The target was a GYD domain-containing protein from Halobacteria, possibly a single domain of a longer chain. Its site comprised an acid-rich helix, the turn after it and the neighboring strands. The binder was an antibody Fv, with heavy and light residues numbered sequentially along each chain.

Target: MPTYVTLWNFTPEGAKTVQDSPSNLDRVADRFQELGGELREYYLLMGQYDSVSICDFPDDQTAAQAVLSVLEEGNATAETLRGFTGEEFAKMVDDMA

Starting binder: VH: QVQLVQSGAEVKKPGSSVKVSCKASGGTSSGFVISWVRQAPGQGLEWMGGIIVKLDRTNYAQKFQGRVTITADESTSTAYMELSSLRSEDTAVYYCARAVFDPKGRSSYVWGKGTTVTVSS VL: QSVLTQPPSVSAAPGQKVTISCSGSSSNIGSYRVSWYQQLPGTAPKLLIYDNDERASGIPDRFSGSKSGTSATLGITGLQTGDEADYYCGTKIGLRIRILVFGGGTKLTVL

Folding the sequences together gives this model.
């Protein structure tokens, strides 16, 4: 199952409503499940990024739809990375010629 | 317009297993999240577990861990709940519930009509 | 034993108003949205309220929901004899496969 890591930053608009962020996370979890995925983990961060989510989706198009559904609210920007587990990484190395 | 059709009532002996089916039809998203909830006679609602069908990912209530198995067949839009090592206290109505989402992405649940399982010797 | 606490019973006359409380904690009602279900005798639970205060399709506006802190309330006005039922609050917890958590139920009697 493809894994996606998204690094988020609040927009100025999103920062004004940061007290609503826990309720918004509950709604985002529902939205991702509606699309057939899962919000697996979420962390509020200190530093360069404001938060990170680790998600599973069936394919890249679904992952993109999920991120776009959050972006269209105007409260965050996103950098999304397609991730591979350590086991997947080991298998890739084993298959290299 | 989501509809859930559950399999018929069952009478089982202690120590056996039961497998209840829940076929989903209608709606714009097919069977992504299914939960199973039971209700013993005169009792409240008790969550047993659930599945995200697209991911084949399950979670079970601790009380049922090791006795319950939840599966799904996406091609038939059908979820299954199997409860093993049945006891008389497992006599209950077993409901499936499917998450559905309104246009704003807010979730709610549609419930099946229930499957009565009676465990007696 | 229920994680969410509801009164075991409430009663009122036809045409009157009733409220049903649901008490939880920061780990459930405080962090997650609340639903209310009606269960008529011999039937499956039917959704009344979701997302704390949104009525399900076809539910009359005499049913209302609210949430404050770690508590939720179902309000029913203009009581009818057909409203006699068990009422359950519930919430979904967690981000992954949601764990459904229910109150113990409240029996409403319309005198």
């Amino acid at each position: 199952m493809p894994t996606y890591v998204t690094l988020w930053n609040f927009t100025p608009e999103g920062a004004k409503t940061v007290q609503d962020s826990p309720s918004n996370l509950d709604r985002v979890a529902d939205r991702f499940q509606e699309l057939g995925g899962e919000l697996r983990e979420y962390y509020l961060l200190m530093g360069q990024y404001d938060s990170v989510s680790i998600c599973d989706f069936p394919d890249d198009q679904t992952a993109a739809q999920a991120v776009l559904s959050v972006l269209e609210e105007g409260n965050a920007t996103a950098e999304t990375l397609r991730g591979f587990t350590g086991e997947e990484f080991a298998k890739m190395v084993d298959d290299m010629a | 317009q989501v509809q859930l059709v559950q399999s018929g009532a069952e009478v089982k002996k202690p120590g056996s297993s039961v497998k209840v089916s829940c076929k989903a039809s209608g709606g714009t998203s097919s069977g992504f999240v299914i939960s199973w909830v039971r209700q013993a006679p005169g009792q409240g609602l008790e969550w047993m577990g659930g599945i995200i069908v697209k991911l084949d990912r399950t979670n079970y209530a601790q009380k049922f861990q090791g006795r319950v198995t939840i599966t799904a067949d996406e091609s038939t839009s059908t979820a299954y709940m199997e409860l093993s090592s049945l006891r008389s206290e497992d006599t209950a109505v077993y409901y499936c519930a499917r998450a559905v989402f309104d246009p704003k992405g807010r979730s709610s649940y549609v419930w099946g009509k229930g499957t009565t399982v009676t465990v007696s010797s | 034993q229920s994680v969410l606490t509801q009164p075991p019973s409430v009663s009122a006359a036809p045409g009157q108003k009733v409220t049903i409380s649901c008490s939880g904690s920061s780990s459930n009602i405080g962090s997650y949205r609340v639903s209310w279900y009606q269960q008529l005798p011999g039937t499956a639970p039917k959704l009344l309220i979701y997302d704390n205060d949104e009525r399900a399709s076809g539910i009359p506006d005499r049913f209302s929901g609210s949430k404050s802190g770690t508590s939720a309330t179902l309000g029913i006005t203009g009581l009818q004899t057909g409203d006699e039922a068990d009422y359950y609050c519930g919430t979904k917890i967690g981000l992954r496969i949601r764990i459904l958590v229910f109150g113990g139920g409240t029996k409403l009697t319309v005198l």

At the outset, light CDR-L1 and CDR-L3 and heavy CDR-H3 met the helix around target D26, D30 and Q33. Heavy CDR-H2 lay over the turn at target G36 and G37 and reached the strand residues E38 and D56. Every structure and outcome here was computed by a prediction model, not measured in a laboratory.

## Heavy F32I

Heavy F32, in CDR-H1, only grazed target Q33. With F32I, the binder was predicted to be on par with the starting design, which was retained. The isoleucine found no steady contact. Elsewhere, light R33 lost some of its hold on target D26, and light D51 lost its salt bridge to target R27. The aromatic ring apparently contributed little.

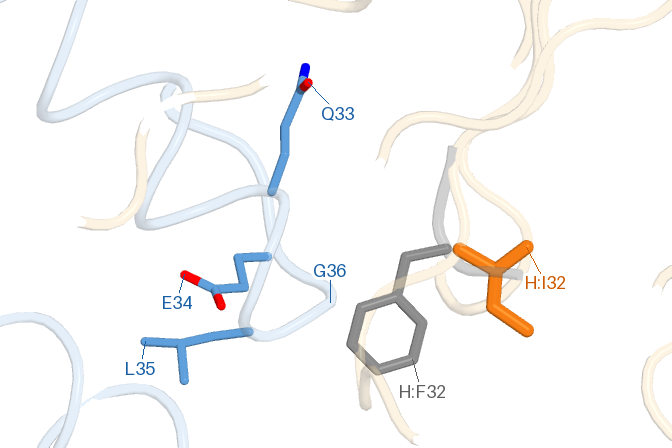
Heavy F32I near target Q33, E34, L35 and G36, with the old side chain gray, the new one orange and target residues blue. The close-ups each come from a single predicted structure, whose polar contacts are dashed; a bond that most other predictions lack is treated as absent in the text.

## Heavy V33R and light R98E

Heavy V33 packed on target Q33, while light R98 formed salt bridges with target D26 and D30 and hydrogen-bonded to the D26 backbone. The V33R and R98E variant was expected to be less able to bind, and was set aside. The model could not place it reliably. A glutamate facing aspartates would plausibly be repelled, but the bulky arginine at heavy 33 may also have interfered.

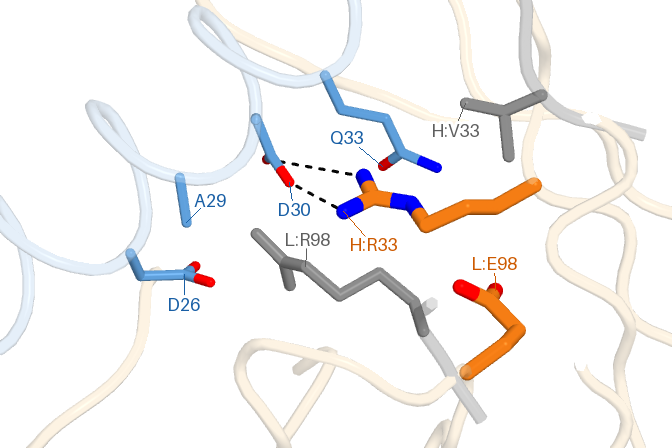
Light R98E and heavy V33R with target D26, A29, D30 and Q33.

## Light R96K

Light R96, in CDR-L3, packed on target E38 and R40, formed a salt bridge with E38 and made a backbone hydrogen bond to Q33. On swapping it for lysine, predicted binding stayed put, and arginine was kept. K96 preserved the packing and the hydrogen bond but not the salt bridge, which suggested that this ion pair was dispensable.

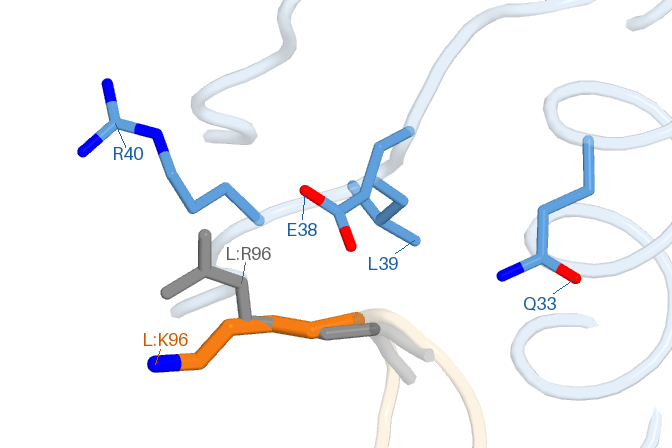
Light R96K beside target Q33, E38, L39 and R40.

## Heavy F32Y

F32Y added a hydroxyl to the heavy-chain ring that brushed target Q33. The variant came out level with the best design so far in the prediction and was not adopted. The tyrosine merely skimmed target Q33 and E34, apparently without finding a partner for its hydroxyl.

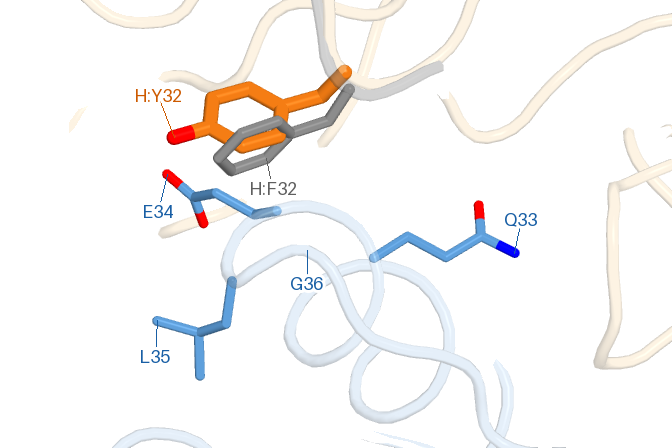
Heavy F32Y near target Q33, E34, L35 and G36.

## Heavy L55F

Heavy L55, in CDR-H2, packed on target M1, G37 and E38. For L55F, the model expected binding to fall, so leucine stayed. Phenylalanine touched the same residues, but heavy I52 lost its packing on target Q33 and E38, and heavy R57 lost its salt bridge to target D56. The larger, rigid ring probably kept its neighbors from settling against the surface.

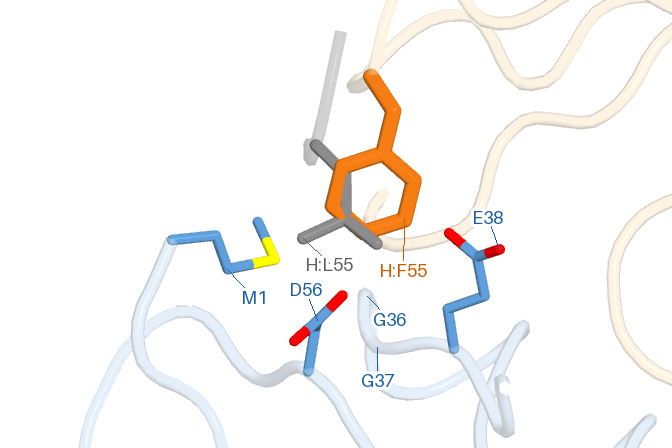
Heavy L55F with target M1, G36, G37, E38 and D56.

## Heavy F32N and light Y32N

Heavy F32 lay at the fringe of target Q33, and light Y32 packed on target D26. With asparagine at both positions, the variant was no different in predicted binding and was not carried forward. Light N32 still packed on D26, while heavy N32 only grazed target Q33, E34 and G36. Light L95 gained packing on target E41 and Y42, and light R98 on target A29. Neither ring seemed essential, although the swaps could have offset each other.

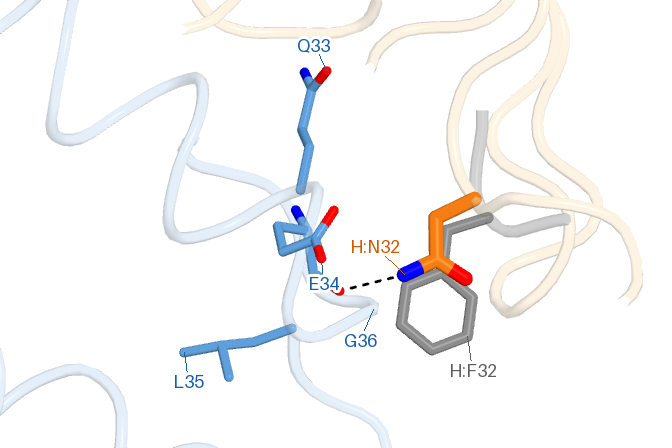
Heavy F32N near target Q33, E34, L35 and G36.

## Light L95G

Light L95, in CDR-L3, packed on target L25 and L39 and made a backbone hydrogen bond to Q33. L95G gave what was likely a far poorer binder in the model, and it was discarded. No dependable pose emerged. Glycine removed the side chain that met a nonpolar patch between helix and strand, and it may also have loosened the loop. The leucine therefore appeared to be an anchor.

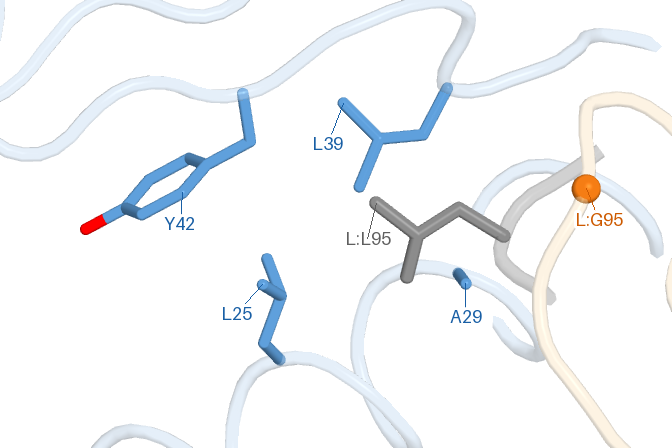
Light L95G, laid onto the earlier design's pose, with target L25, A29, L39 and Y42.

## Light S31Y

Light S31, in CDR-L1, scarcely reached target D26. The S31Y variant was predicted to be just as able to bind, and serine remained. The tyrosine packed on target P22 and hydrogen-bonded to its backbone. Such contacts at the rim of a site may do little more than repay the cost of displacing water.

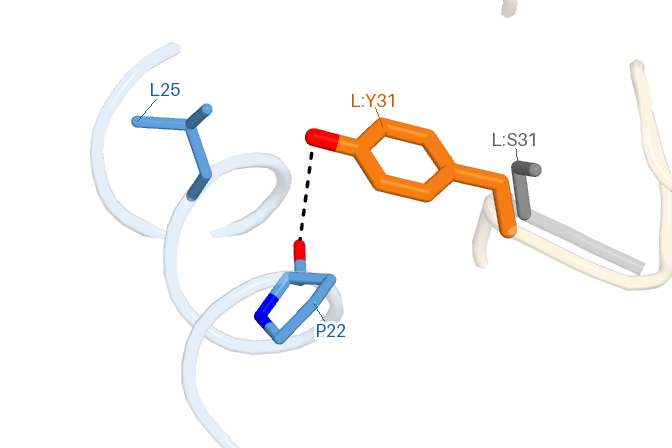
Light S31Y beside target P22 and L25.

## Heavy G105R

Heavy G105, in CDR-H3, made only glancing contact with target D30 and E34. With arginine there, computed binding stayed about the same, and the swap was dropped. R105 found no lasting partner. Heavy F101 lost its packing on those acids, and heavy S107 lost its hydrogen bond to D30. The contacts did not explain why these losses cost so little.

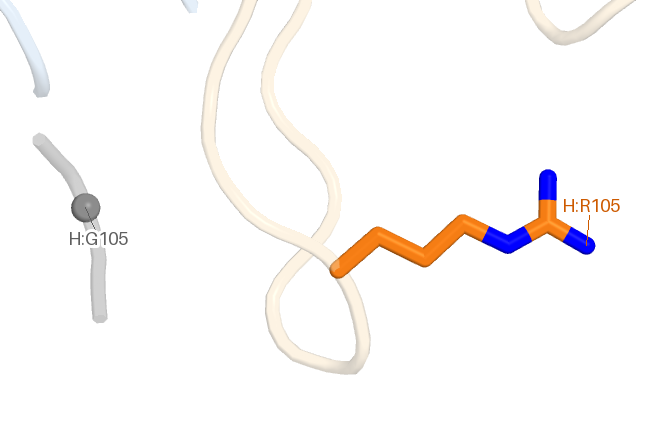
Heavy G105R, with the old binder laid onto the new pose and no target residue close enough to be drawn.

## Heavy F32H

F32H put a smaller, polar ring in place of heavy F32, which hardly touched target Q33. The prediction placed it level with the best design so far, which stood unchanged. Histidine packed on target G36, while light R98 lost its hydrogen bond to the backbone of target D26. Heavy 32 seemed too peripheral for its chemistry to matter much.

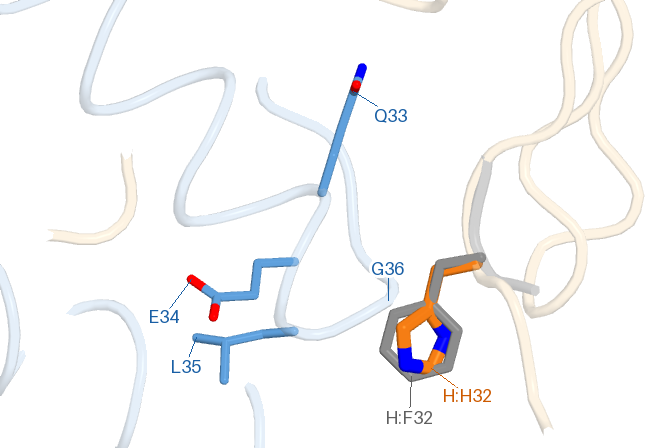
Heavy F32H near target Q33, E34, L35 and G36.

## Heavy S29N

Heavy S29, in CDR-H1, just brushed target E34. For S29N, the model expected binding to hold, and the swap was not kept. Asparagine made no persistent contact, so one small polar residue had probably replaced another outside the working interface.

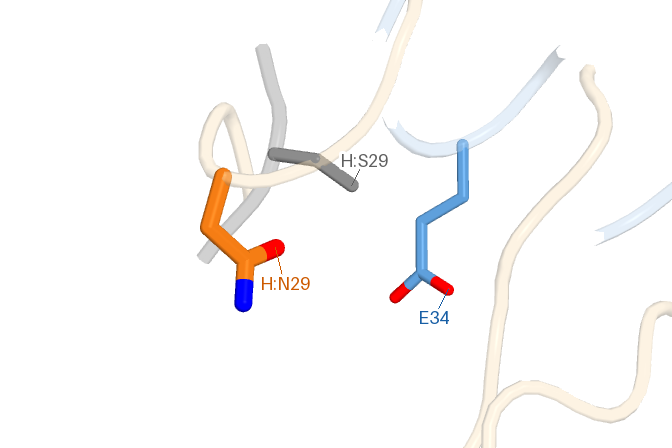
Heavy S29N near target E34.

## Heavy F101L

Heavy F101, in CDR-H3, packed on target D30 and E34. The F101L variant was a stronger binder by prediction and became the best design so far. Leucine packed on E34 alone. Light R96 also lost its salt bridge to target E38, and light R98 its hydrogen bond to the backbone of target D26. The contacts did not account for the gain, though a smaller side chain may have fitted the charged helix more easily.

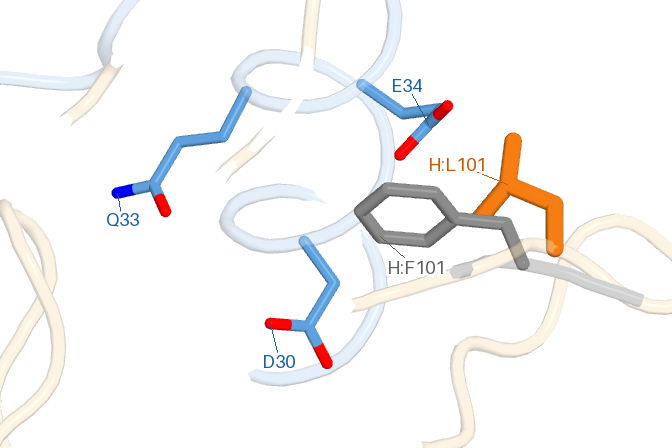
Heavy F101L with target D30, Q33 and E34.

## Heavy I52R and K54L

In CDR-H2, heavy I52 packed on target Q33 and E38, and heavy K54 on target G36. I52R with K54L was predicted to give a poorer binder than the best design so far, and neither swap was kept. R52 packed on Q33 and formed a salt bridge with E38, while L54 still met G36. However, heavy L55 left target G37, heavy R57 lost its salt bridge to target D56, and light L95 lost its hydrogen bond to Q33. The new ion pair apparently could not offset these losses, and either swap might have caused them.

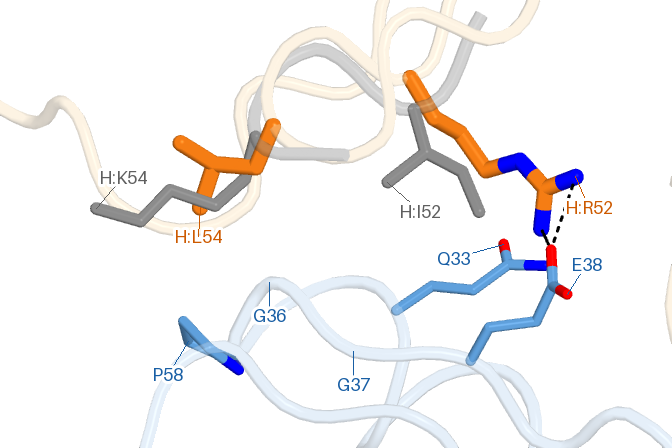
Heavy I52R and K54L with target Q33, G36, G37, E38 and P58.

## Heavy L55F and light R98S

Heavy L55 now packed on target M1, G36, G37 and E38, and light R98 formed salt bridges with target D26 and D30. The L55F and R98S variant was expected to be far less able to bind, and was rejected. Its position on the target was uncertain. L55F alone had caused a smaller setback in the starting design, so removing the arginine's charge probably added to the damage, though R98S was never tried alone.

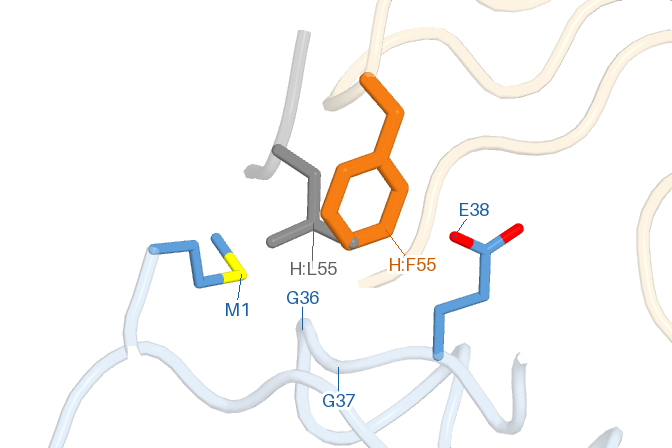
Heavy L55F beside target M1, G36, G37 and E38.

## Heavy K54R and R57K

Heavy K54 packed on target G36, while heavy R57 formed salt bridges with target E38 and D56 and packed on D56. With K54R and R57K together, predicted binding went up, and both joined F101L in the best design so far. R54 packed on target G36 and P58, hydrogen-bonded to T62 and the L35 backbone, and formed a salt bridge with D59. K57 kept the salt bridges, although it lay near the like charge of target R40. Heavy L55 gained packing on target D56, F57 and P58. Arginine's reach and branched hydrogen-bonding head plausibly suited position 54, but the gain could be credited only to the pair.

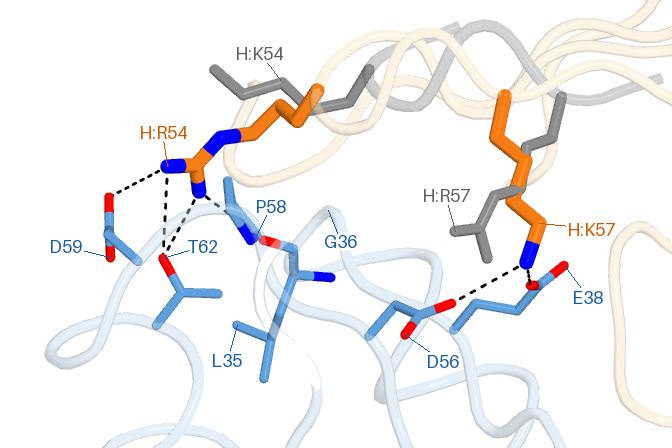
Heavy K54R and R57K with target L35, G36, E38, D56, P58, D59 and T62.

## Heavy V33S

Heavy V33, in CDR-H1, packed on target Q33. V33S came out level with the best design so far in the model, and valine was retained. Serine only skimmed target Q33 and E34, suggesting that the valine's packing was worth little.

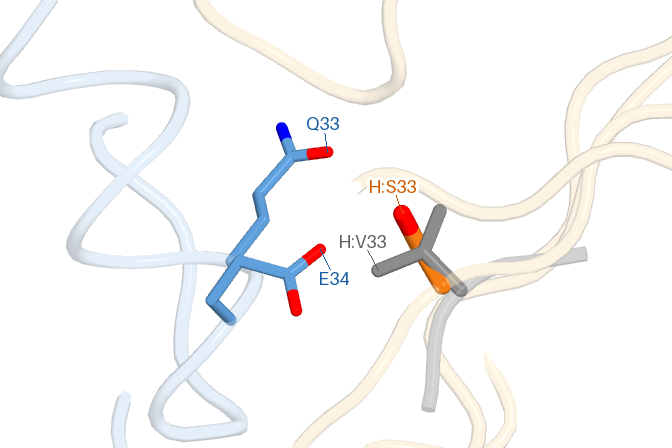
Heavy V33S near target Q33 and E34.

## Heavy A99L

Heavy A99, at the base of CDR-H3, barely reached target E34. For A99L, the model expected binding to rise, and the swap was carried forward. Leucine packed on target D30, while heavy L55 gave up its packing on target D56, F57 and P58. The longer side chain probably filled space against the helix that alanine had left open.

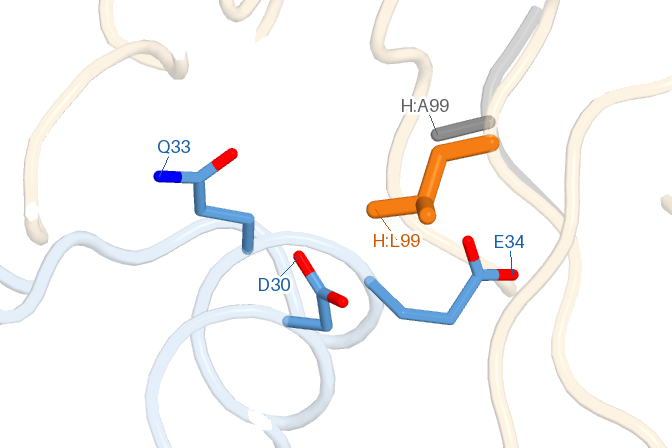
Heavy A99L with target D30, Q33 and E34.

## The resulting design

The best design overall carried heavy K54R, R57K, A99L and F101L, with the light chain unchanged. It was predicted to bind far better than the starting design, and its interface was modelled with confidence.

Final binder: VH: QVQLVQSGAEVKKPGSSVKVSCKASGGTSSGFVISWVRQAPGQGLEWMGGIIVRLDKTNYAQKFQGRVTITADESTSTAYMELSSLRSEDTAVYYCARLVLDPKGRSSYVWGKGTTVTVSS VL: QSVLTQPPSVSAAPGQKVTISCSGSSSNIGSYRVSWYQQLPGTAPKLLIYDNDERASGIPDRFSGSKSGTSATLGITGLQTGDEADYYCGTKIGLRIRILVFGGGTKLTVL

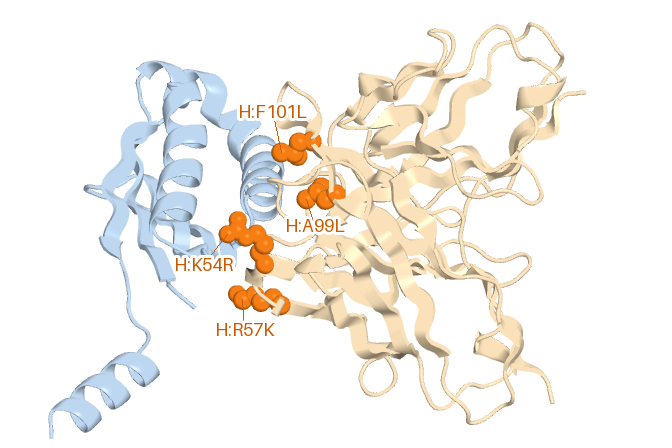
The whole final complex, with the target pale blue, the binder pale orange and the side chains that differ from the start as orange spheres.

## What the target wanted from a binder

The predictions favored a nonpolar anchor surrounded by well-placed positive charges. Leucine at light 95 covered target L25 and L39, while the backbone of light 95 to 97 hydrogen-bonded to target Q33 and E38. Light R98 paired with target D26 and D30, and light K92 with D30. Glycine at light 95 was strongly disfavored, and both variants that replaced light R98 fared worse, though each carried another swap.

On the heavy chain, the model preferred leucine to alanine at 99, against target D30, and to phenylalanine at 101, against target R31 and E34. It also preferred leucine to phenylalanine at 55, over the target's glycine turn, and disfavored I52R combined with K54L. Arginine at 54 and lysine at 57 were favored together. In the final model, R54 still held target L35, G36 and P58, though no longer D59 or T62, and K57 paired with target E38 and D56.

The swaps tried at heavy 29, 32 and 105 and light 31, 32 and 96 made little predicted difference, as did serine at heavy 33. The predictions thus favored fitting side chains closely to the helix and turn over adding contacts at the rim or charges without a partner.